# A minibinder for a Shewanella glutaredoxin domain-containing protein

A leucine near the target's C-terminus offers a greasy handhold among polar neighbours. The target was a glutaredoxin domain-containing protein from an unclassified Shewanella, and the binder had 65 residues. Nothing here was made or assayed: structures and outcomes alike were computed.

Target sequence: MKQGLLLLLIGFCLYKAWQDFGPKPSLPPLYNEPYIAVYGRDSCGHTQRLLQGLKQQGIEPHYLNVDDMNIADSLRARMEKQNIETQRYNLPVVDVNASLTIRPTLASVQDSFLNQ

Starting binder: QQQQQQQQGSPDNEAFARRLVRRFQRMPVREGKSEPLYRRLVRRQARKRGIANPEAFVELALALA

Modelled complex:
Amino acid sequence: MKQGLLLLLIGFCLYKAWQDFGPKPSLPPLYNEPYIAVYGRDSCGHTQRLLQGLKQQGIEPHYLNVDDMNIADSLRARMEKQNIETQRYNLPVVDVNASLTIRPTLASVQDSFLNQ
Amino acid sequence: QQQQQQQQGSPDNEAFARRLVRRFQRMPVREGKSEPLYRRLVRRQARKRGIANPEAFVELALALA
Repeated sequence: MKQGLLLLLIGFCLYKAWQDFGPKPSLPPLYNEPYIAVYGRDSCGHTQRLLQGLKQQGIEPHYLNVDDMNIADSLRARMEKQNIETQRYNLPVVDVNASLTIRPTLASVQDSFLNQ
Repeated sequence: QQQQQQQQGSPDNEAFARRLVRRFQRMPVREGKSEPLYRRLVRRQARKRGIANPEAFVELALALA
């Protein structure tokens, strides 16, 4: 059996993981003060549940509705700078101080703000 | 790596608590809701970090605020 081929596959997977965790081109922040911005739609259940969860915790995020073409185009450009797939993506997309995450949990949004 | 009990009052824990305080103070939180949210979030961070007594860590962080 080709153990060398398996090790190359494992090494490639580890390399891809390092690419995901390694330094990425920095995004310009959307605002001068620390923020949480939620990209989504009024009709998206995942978006609305996250917004309501943040509000119930007392957190006031910026809501960016991607039905506005300028907002959607800006999001796509920012995702491309971060090597995030843009042909199809799930909502919400959350920007915590210039760090983008697809469909994060409420807890992870809060933790991201406190850790980075 | 296995010095969790020493970490509760250690310089590492104090530095971590100070970072959490600074970050939380800039979080956009409605007035009147900040302390319950702060206690909950700081406790979660302490647990994720493996701090042996998360409640004591919360009190440390509050004292540094």

Initially, the binder's second and third helices flanked that leucine, Leu114, and the loop between them ran along target Gly58 to Glu60. All mutations below were in the binder.

## Step 1: p.Leu37Ile/p.Arg40Tyr

In the third helix, Leu37 lay against target Gln57 and Ile59, and Arg40 hydrogen-bonded to Gln57. Relative to the starting design, the pair greatly weakened the predicted association. No reliable pose emerged. Isoleucine branches closer to the backbone and may have fitted poorly, though tyrosine could also have been responsible.

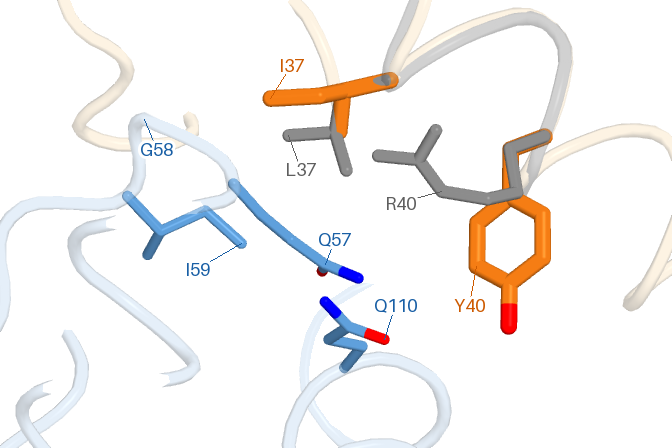
p.Leu37Ile/p.Arg40Tyr near target Gln57 and Ile59, with old side chains gray, new ones orange and target residues blue. Throughout, dashed lines are the polar contacts of just the one model drawn; a bond that most other predictions lack is treated as absent in the text.

## Step 2: p.Phe16Gly/p.Val29Ser

Phe16, in the second helix, had no steady target contact, and loop residue Val29 only grazed target Gly58 and Ile59. For predicted binding, these mutations were strongly detrimental. The binder could not be placed with confidence. Glycine may have destabilized the helix, an effect that interface contacts would not show.

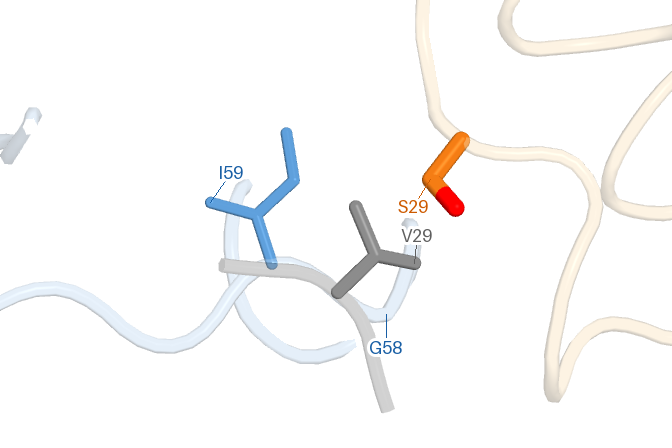
p.Val29Ser, overlaid on the earlier pose, beside target Gly58 and Ile59.

## Step 3: p.Gln3His/p.Asp12Glu

Gln3 and Asp12, in the first and second helices, had no lasting contact with the target. The modelled complex was likely no tighter or looser than before. Neither replacement engaged the target, which probably explained the tolerance, and neither was kept.

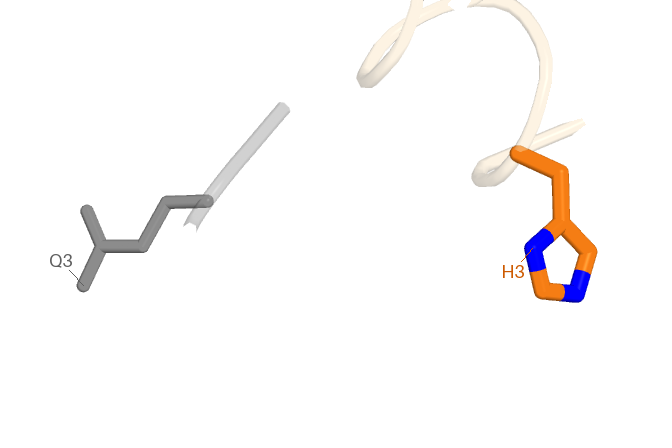
p.Gln3His, with the old binder overlaid on the new pose and no target residue close enough to draw.

## Step 4: p.Phe24Glu/p.Lys33Ser

Phe24, in the second helix, rested on target Leu114, and Lys33, in the third, on target Gly58. With these mutations, predicted affinity fell steeply. No convincing pose remained. A carboxylate makes a poor partner for leucine, although the shorter serine may have contributed.

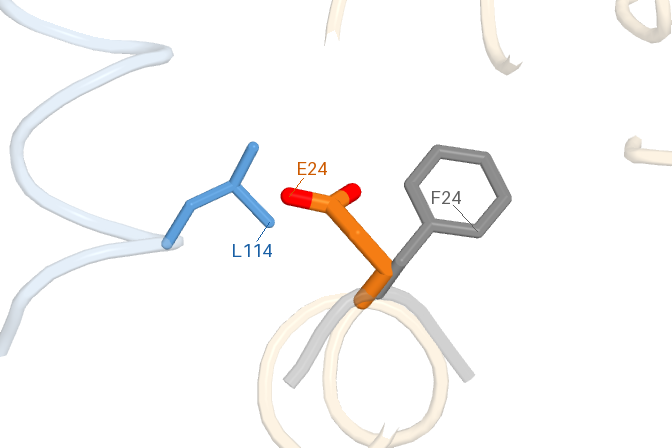
p.Phe24Glu, overlaid on the earlier pose, next to target Leu114.

## Step 5: p.Arg23Asn/p.Arg40Lys

Arg23, in the second helix, leaned on target Leu114 and Gln116, while Arg40 bonded to target Gln57. The pair boosted predicted affinity and became the current lead. Asn23 kept touching Leu114 and hydrogen-bonded to its backbone, whereas Lys40 only brushed Gln57. A short amide meeting the main chain plausibly helped, but the mutations were never separated.

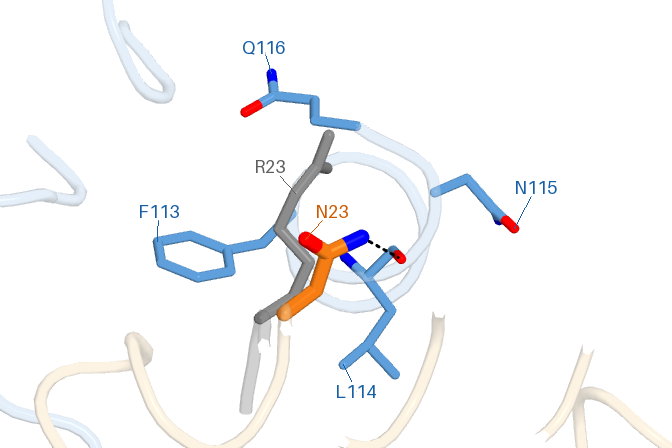
p.Arg23Asn beside target Phe113 to Gln116.

## Step 6: p.Asn23Val/p.Gln45Lys

Asn23 held the target's Leu114 backbone, and Gln45, in the third helix, hydrogen-bonded to target Asp111 and Asn115. Binding was predicted to be much weaker than with the current lead. The pose became uncertain. Valine has no side-chain donor, and lysine, though opposite in charge to Asp111, cannot both donate and accept as an amide does.

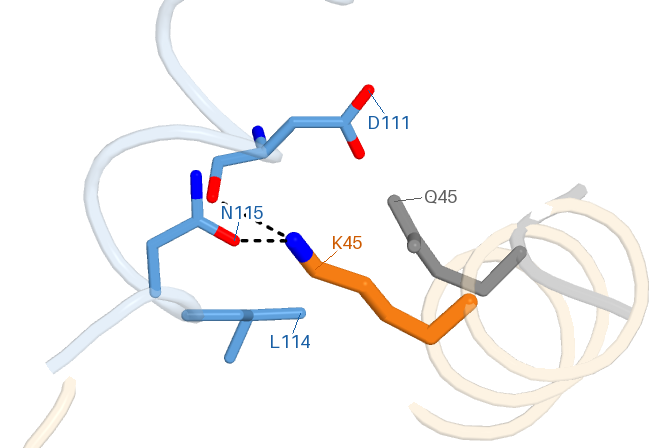
p.Gln45Lys near target Asp111, Leu114 and Asn115.

## Step 7: p.Val21Ile/p.Phe24Leu

In the second helix, Val21 had no steady target contact and Phe24 touched target Leu114. Together the mutations strengthened the predicted association and were carried forward. Leu24 retained the contact, and Ile21 made none. Binder Gln45 gained contact with Leu114 but lost its bond to target Asn115, while binder Leu20 and Met27 slipped off Leu114. The smaller hydrophobe may have let the helices settle better, or Ile21 may have helped internally.

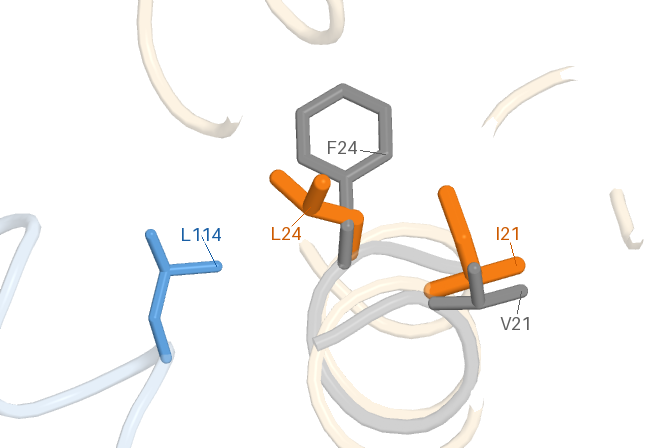
p.Val21Ile/p.Phe24Leu with target Leu114.

## Step 8: p.Met27Thr/p.Leu37Val

Loop residue Met27 spanned target Ile59 and Phe113, and Leu37 covered target Gln57 and Ile59. The change was predicted to be highly detrimental to binding. No dependable pose was found. Both replacements were shorter and beta-branched, and probably left this hydrophobic patch poorly filled.

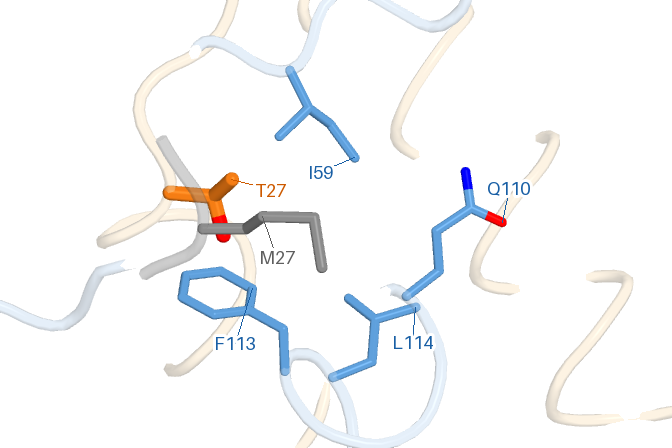
p.Met27Thr facing target Ile59, Phe113 and Leu114.

## Step 9: p.Arg26Lys/p.Arg30Tyr

Arg26, in the second helix, touched target Pro34. Loop residue Arg30 lay along target Gly58 and Glu60, with a backbone-to-backbone hydrogen bond to Gly58. The modelled complex was likely far looser than with the current lead. Its arrangement was uncertain. Tyrosine removed a positive charge beside Glu60 and may have disturbed the loop, but Lys26 could have mattered too.

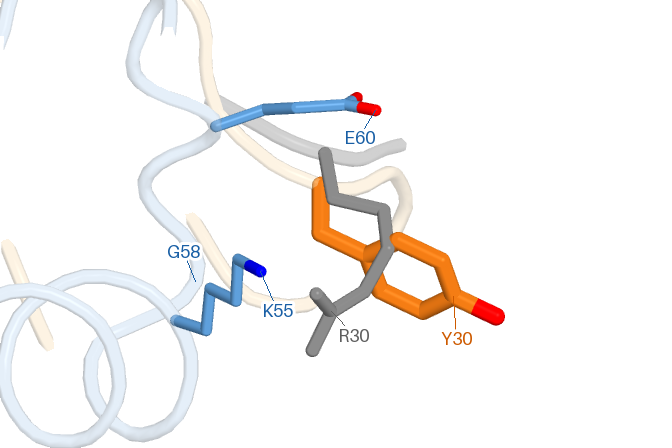
p.Arg30Tyr near target Lys55, Gly58 and Glu60.

## Step 10: p.Lys33His/p.Gln45His

Lys33 touched target Gly58, while Gln45 bonded to target Asp111 and touched Leu114. With the two histidines, predicted affinity fell. Both preserved those contacts, but binder Arg44 lost its hydrogen bond to the target's Ala107 backbone. The stiffer rings may have nudged the third helix.

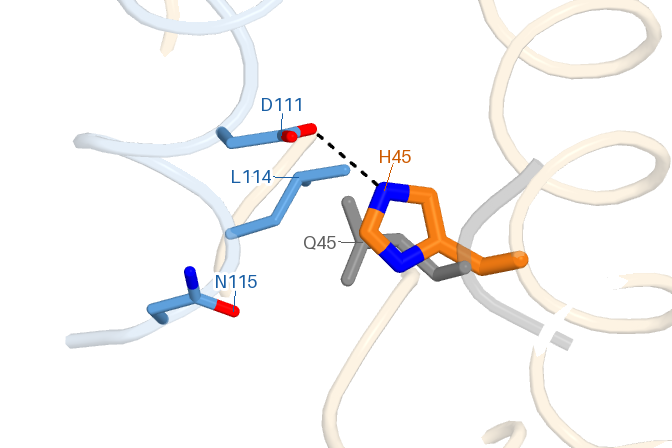
p.Gln45His near target Asp111, Leu114 and Asn115.

## Step 11: p.Met27Val/p.Lys40Ser

Met27 bridged target Ile59 and Phe113, and Lys40 skimmed target Gln57. These mutations severely compromised predicted affinity. Val27 still reached both partners, while Ser40 had no steady contact. So small a change in contacts did not explain the drop, though valine may have filled the space less well.

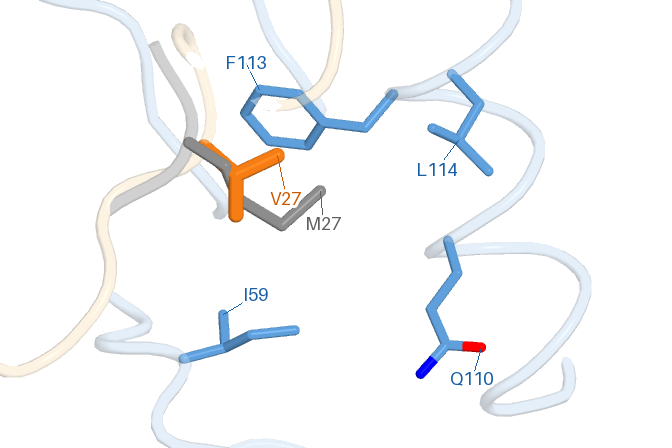
p.Met27Val facing target Ile59 and Phe113.

## Step 12: p.Arg26Leu/p.Leu37Phe

Arg26 rested on target Pro34, and Leu37 on target Gln57 and Ile59. The prediction was for much weaker binding. Leu26 touched Pro34 and target Phe113, while Phe37 kept only Ile59. Binder Leu20 and Met27 regained target Leu114, and binder Arg30 traded its packing against target Gly58 for a salt bridge with Glu60. Binder Arg44 again lost its bond to target Ala107. The bulky ring may have shifted the interface at a cost the new contacts could not repay.

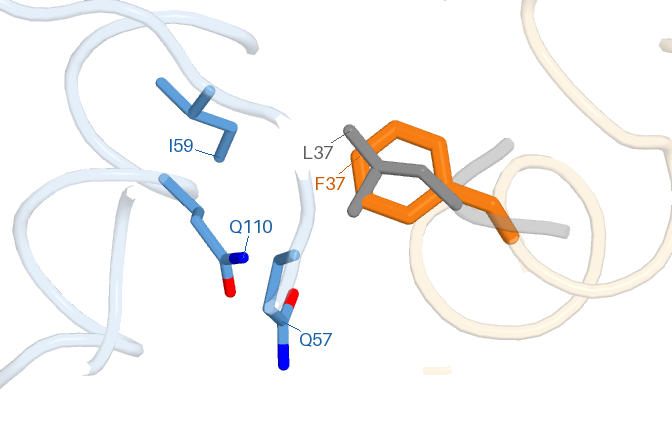
p.Leu37Phe near target Gln57, Ile59 and Gln110.

## Step 13: p.Asn23Gln/p.Met27Trp

Asn23 bonded to the target's Leu114 backbone, and Met27 lay across target Ile59 and Phe113. The pair sharply weakened the predicted association. No trustworthy pose resulted. Glutamine's extra methylene may have misplaced the amide, and tryptophan may have been too bulky.

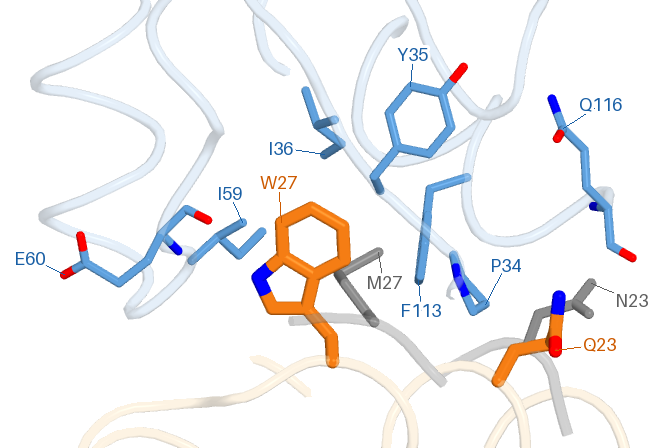
p.Asn23Gln/p.Met27Trp near target Pro34, Ile59, Phe113 and Gln116.

## Step 14: p.Val42Leu/p.Asn53Asp

Neither Val42, in the third helix, nor Asn53, in the following loop, steadily touched the target. For predicted binding the pair was beneficial, and it became the current lead. Both new residues stayed off the interface, but binder Leu20 regained contact with target Leu114. The gain was presumably indirect, perhaps because leucine suits a helix better than valine does.

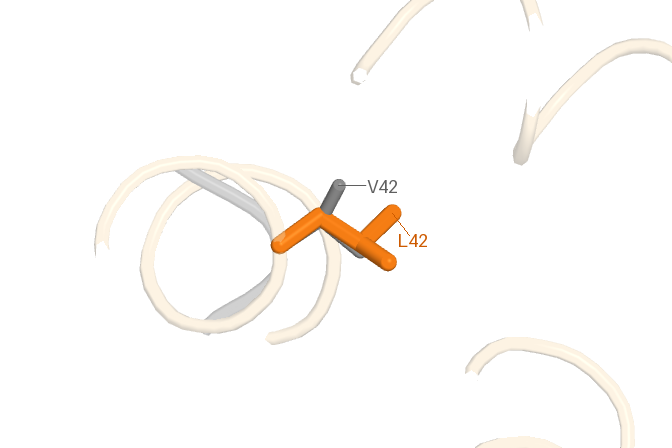
p.Val42Leu, with no target residue close enough to draw.

## Step 15: p.Pro36Glu/p.Lys48Gln

In the third helix, Pro36 had no steady target contact and Lys48 formed a salt bridge with target Asp111. The modelled complex was likely about as tight as with the current lead, which stayed in place. Glu36 did not engage the target, and Gln48 hydrogen-bonded to Asp111, suggesting that a neutral donor could serve there.

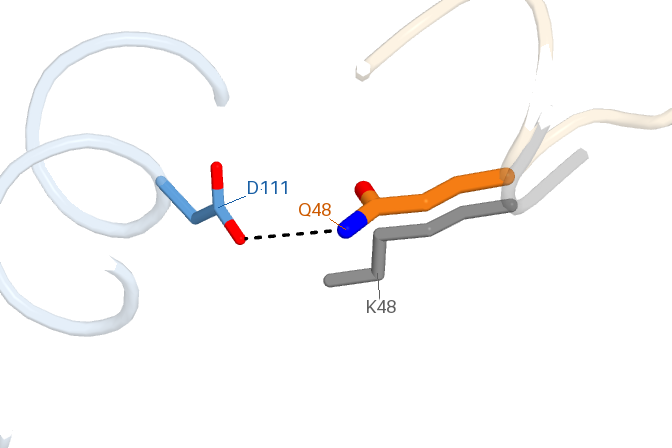
p.Lys48Gln beside target Asp111.

## Step 16: p.Arg26Met/p.Gln45Phe

Arg26 touched target Pro34, while Gln45 bonded to target Asp111 and leaned on Leu114. With these mutations, computed affinity dropped heavily. Met26 kept Pro34, and binder Val29 settled against target Gly58. Phe45 touched target Asp111, Leu114 and Asn115, but probably covered the carboxylate at a cost, having no hydrogen bond to offer it.

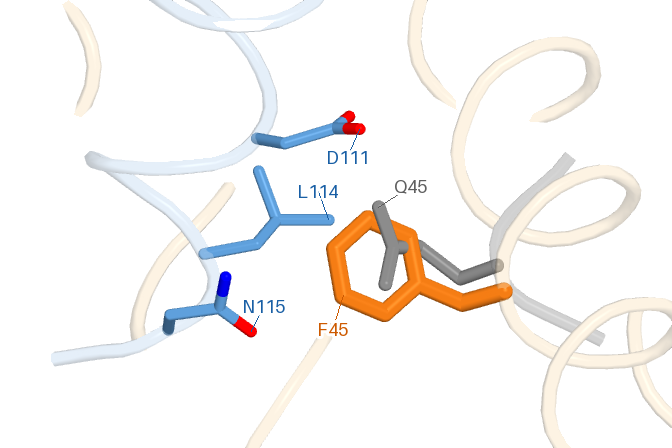
p.Gln45Phe near target Asp111, Leu114 and Asn115.

## Step 17: p.Met27Ile/p.Leu37Lys

Met27 and Leu37 shared target Ile59, also touching target Phe113 and Gln57, respectively. The pair badly compromised predicted affinity. The binder's placement became unreliable. Isoleucine lacks methionine's flexible reach, and lysine probably brought an unwelcome charge to a hydrophobic patch.

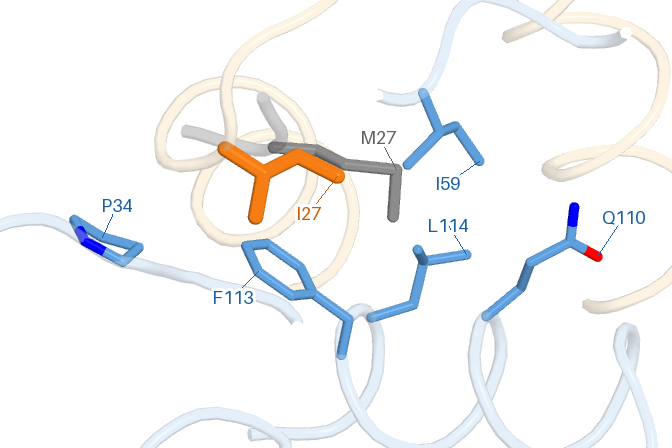
p.Met27Ile, overlaid on the earlier pose, near target Ile59 and Phe113.

## The final design

The best design came from step 14 and carried p.Val21Ile/p.Arg23Asn/p.Phe24Leu/p.Arg40Lys/p.Val42Leu/p.Asn53Asp. It was predicted to bind far better than the starting design, through a confidently modelled interface.

Final binder: QQQQQQQQGSPDNEAFARRLIRNLQRMPVREGKSEPLYRKLLRRQARKRGIADPEAFVELALALA

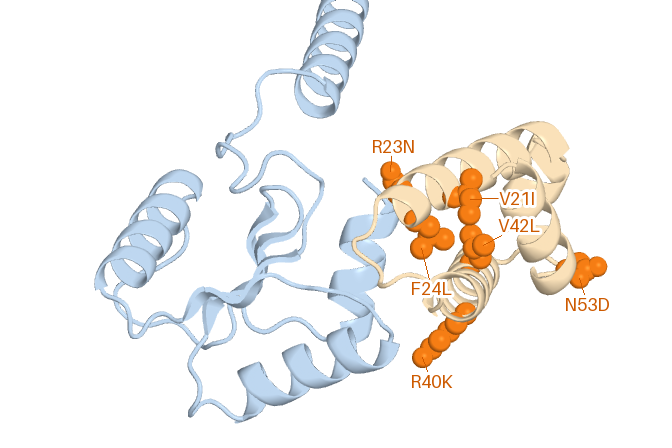
The final complex, with the target pale blue, the binder pale orange and side chains that differ from the start as orange spheres.

## What this target wants

The predictions favored surrounding target Leu114 with leucines at binder positions 20, 24 and 41. Short amide-bearing Asn23 bonded to its backbone, and binder Arg19 to that of target Asn115. The patch at target Ile59 and Phe113 suited flexible Met27, with Leu37 also covering Ile59. Binder Pro28 and Arg30 paired backbone to backbone with target Glu60 and Gly58, while binder Arg26 and Lys33 rested on target Pro34 and Gly58.

Target Asp111 favored donors: Arg44, which also bonded to target Ala107 and Gln110, Gln45, and lysine or glutamine at 48. Binder positions 21, 42 and 53 lay off the interface but appeared in favored pairs, so the supporting fold deserves attention too.

The predictions disfavored beta-branched or aromatic residues at binder positions 27 and 37, charge at 24 or 37, glycine at 16, and every replacement tried for Asn23, Arg26, Arg30, Lys33 and Gln45. Because mutations always came in pairs, these single-position preferences remain inferences.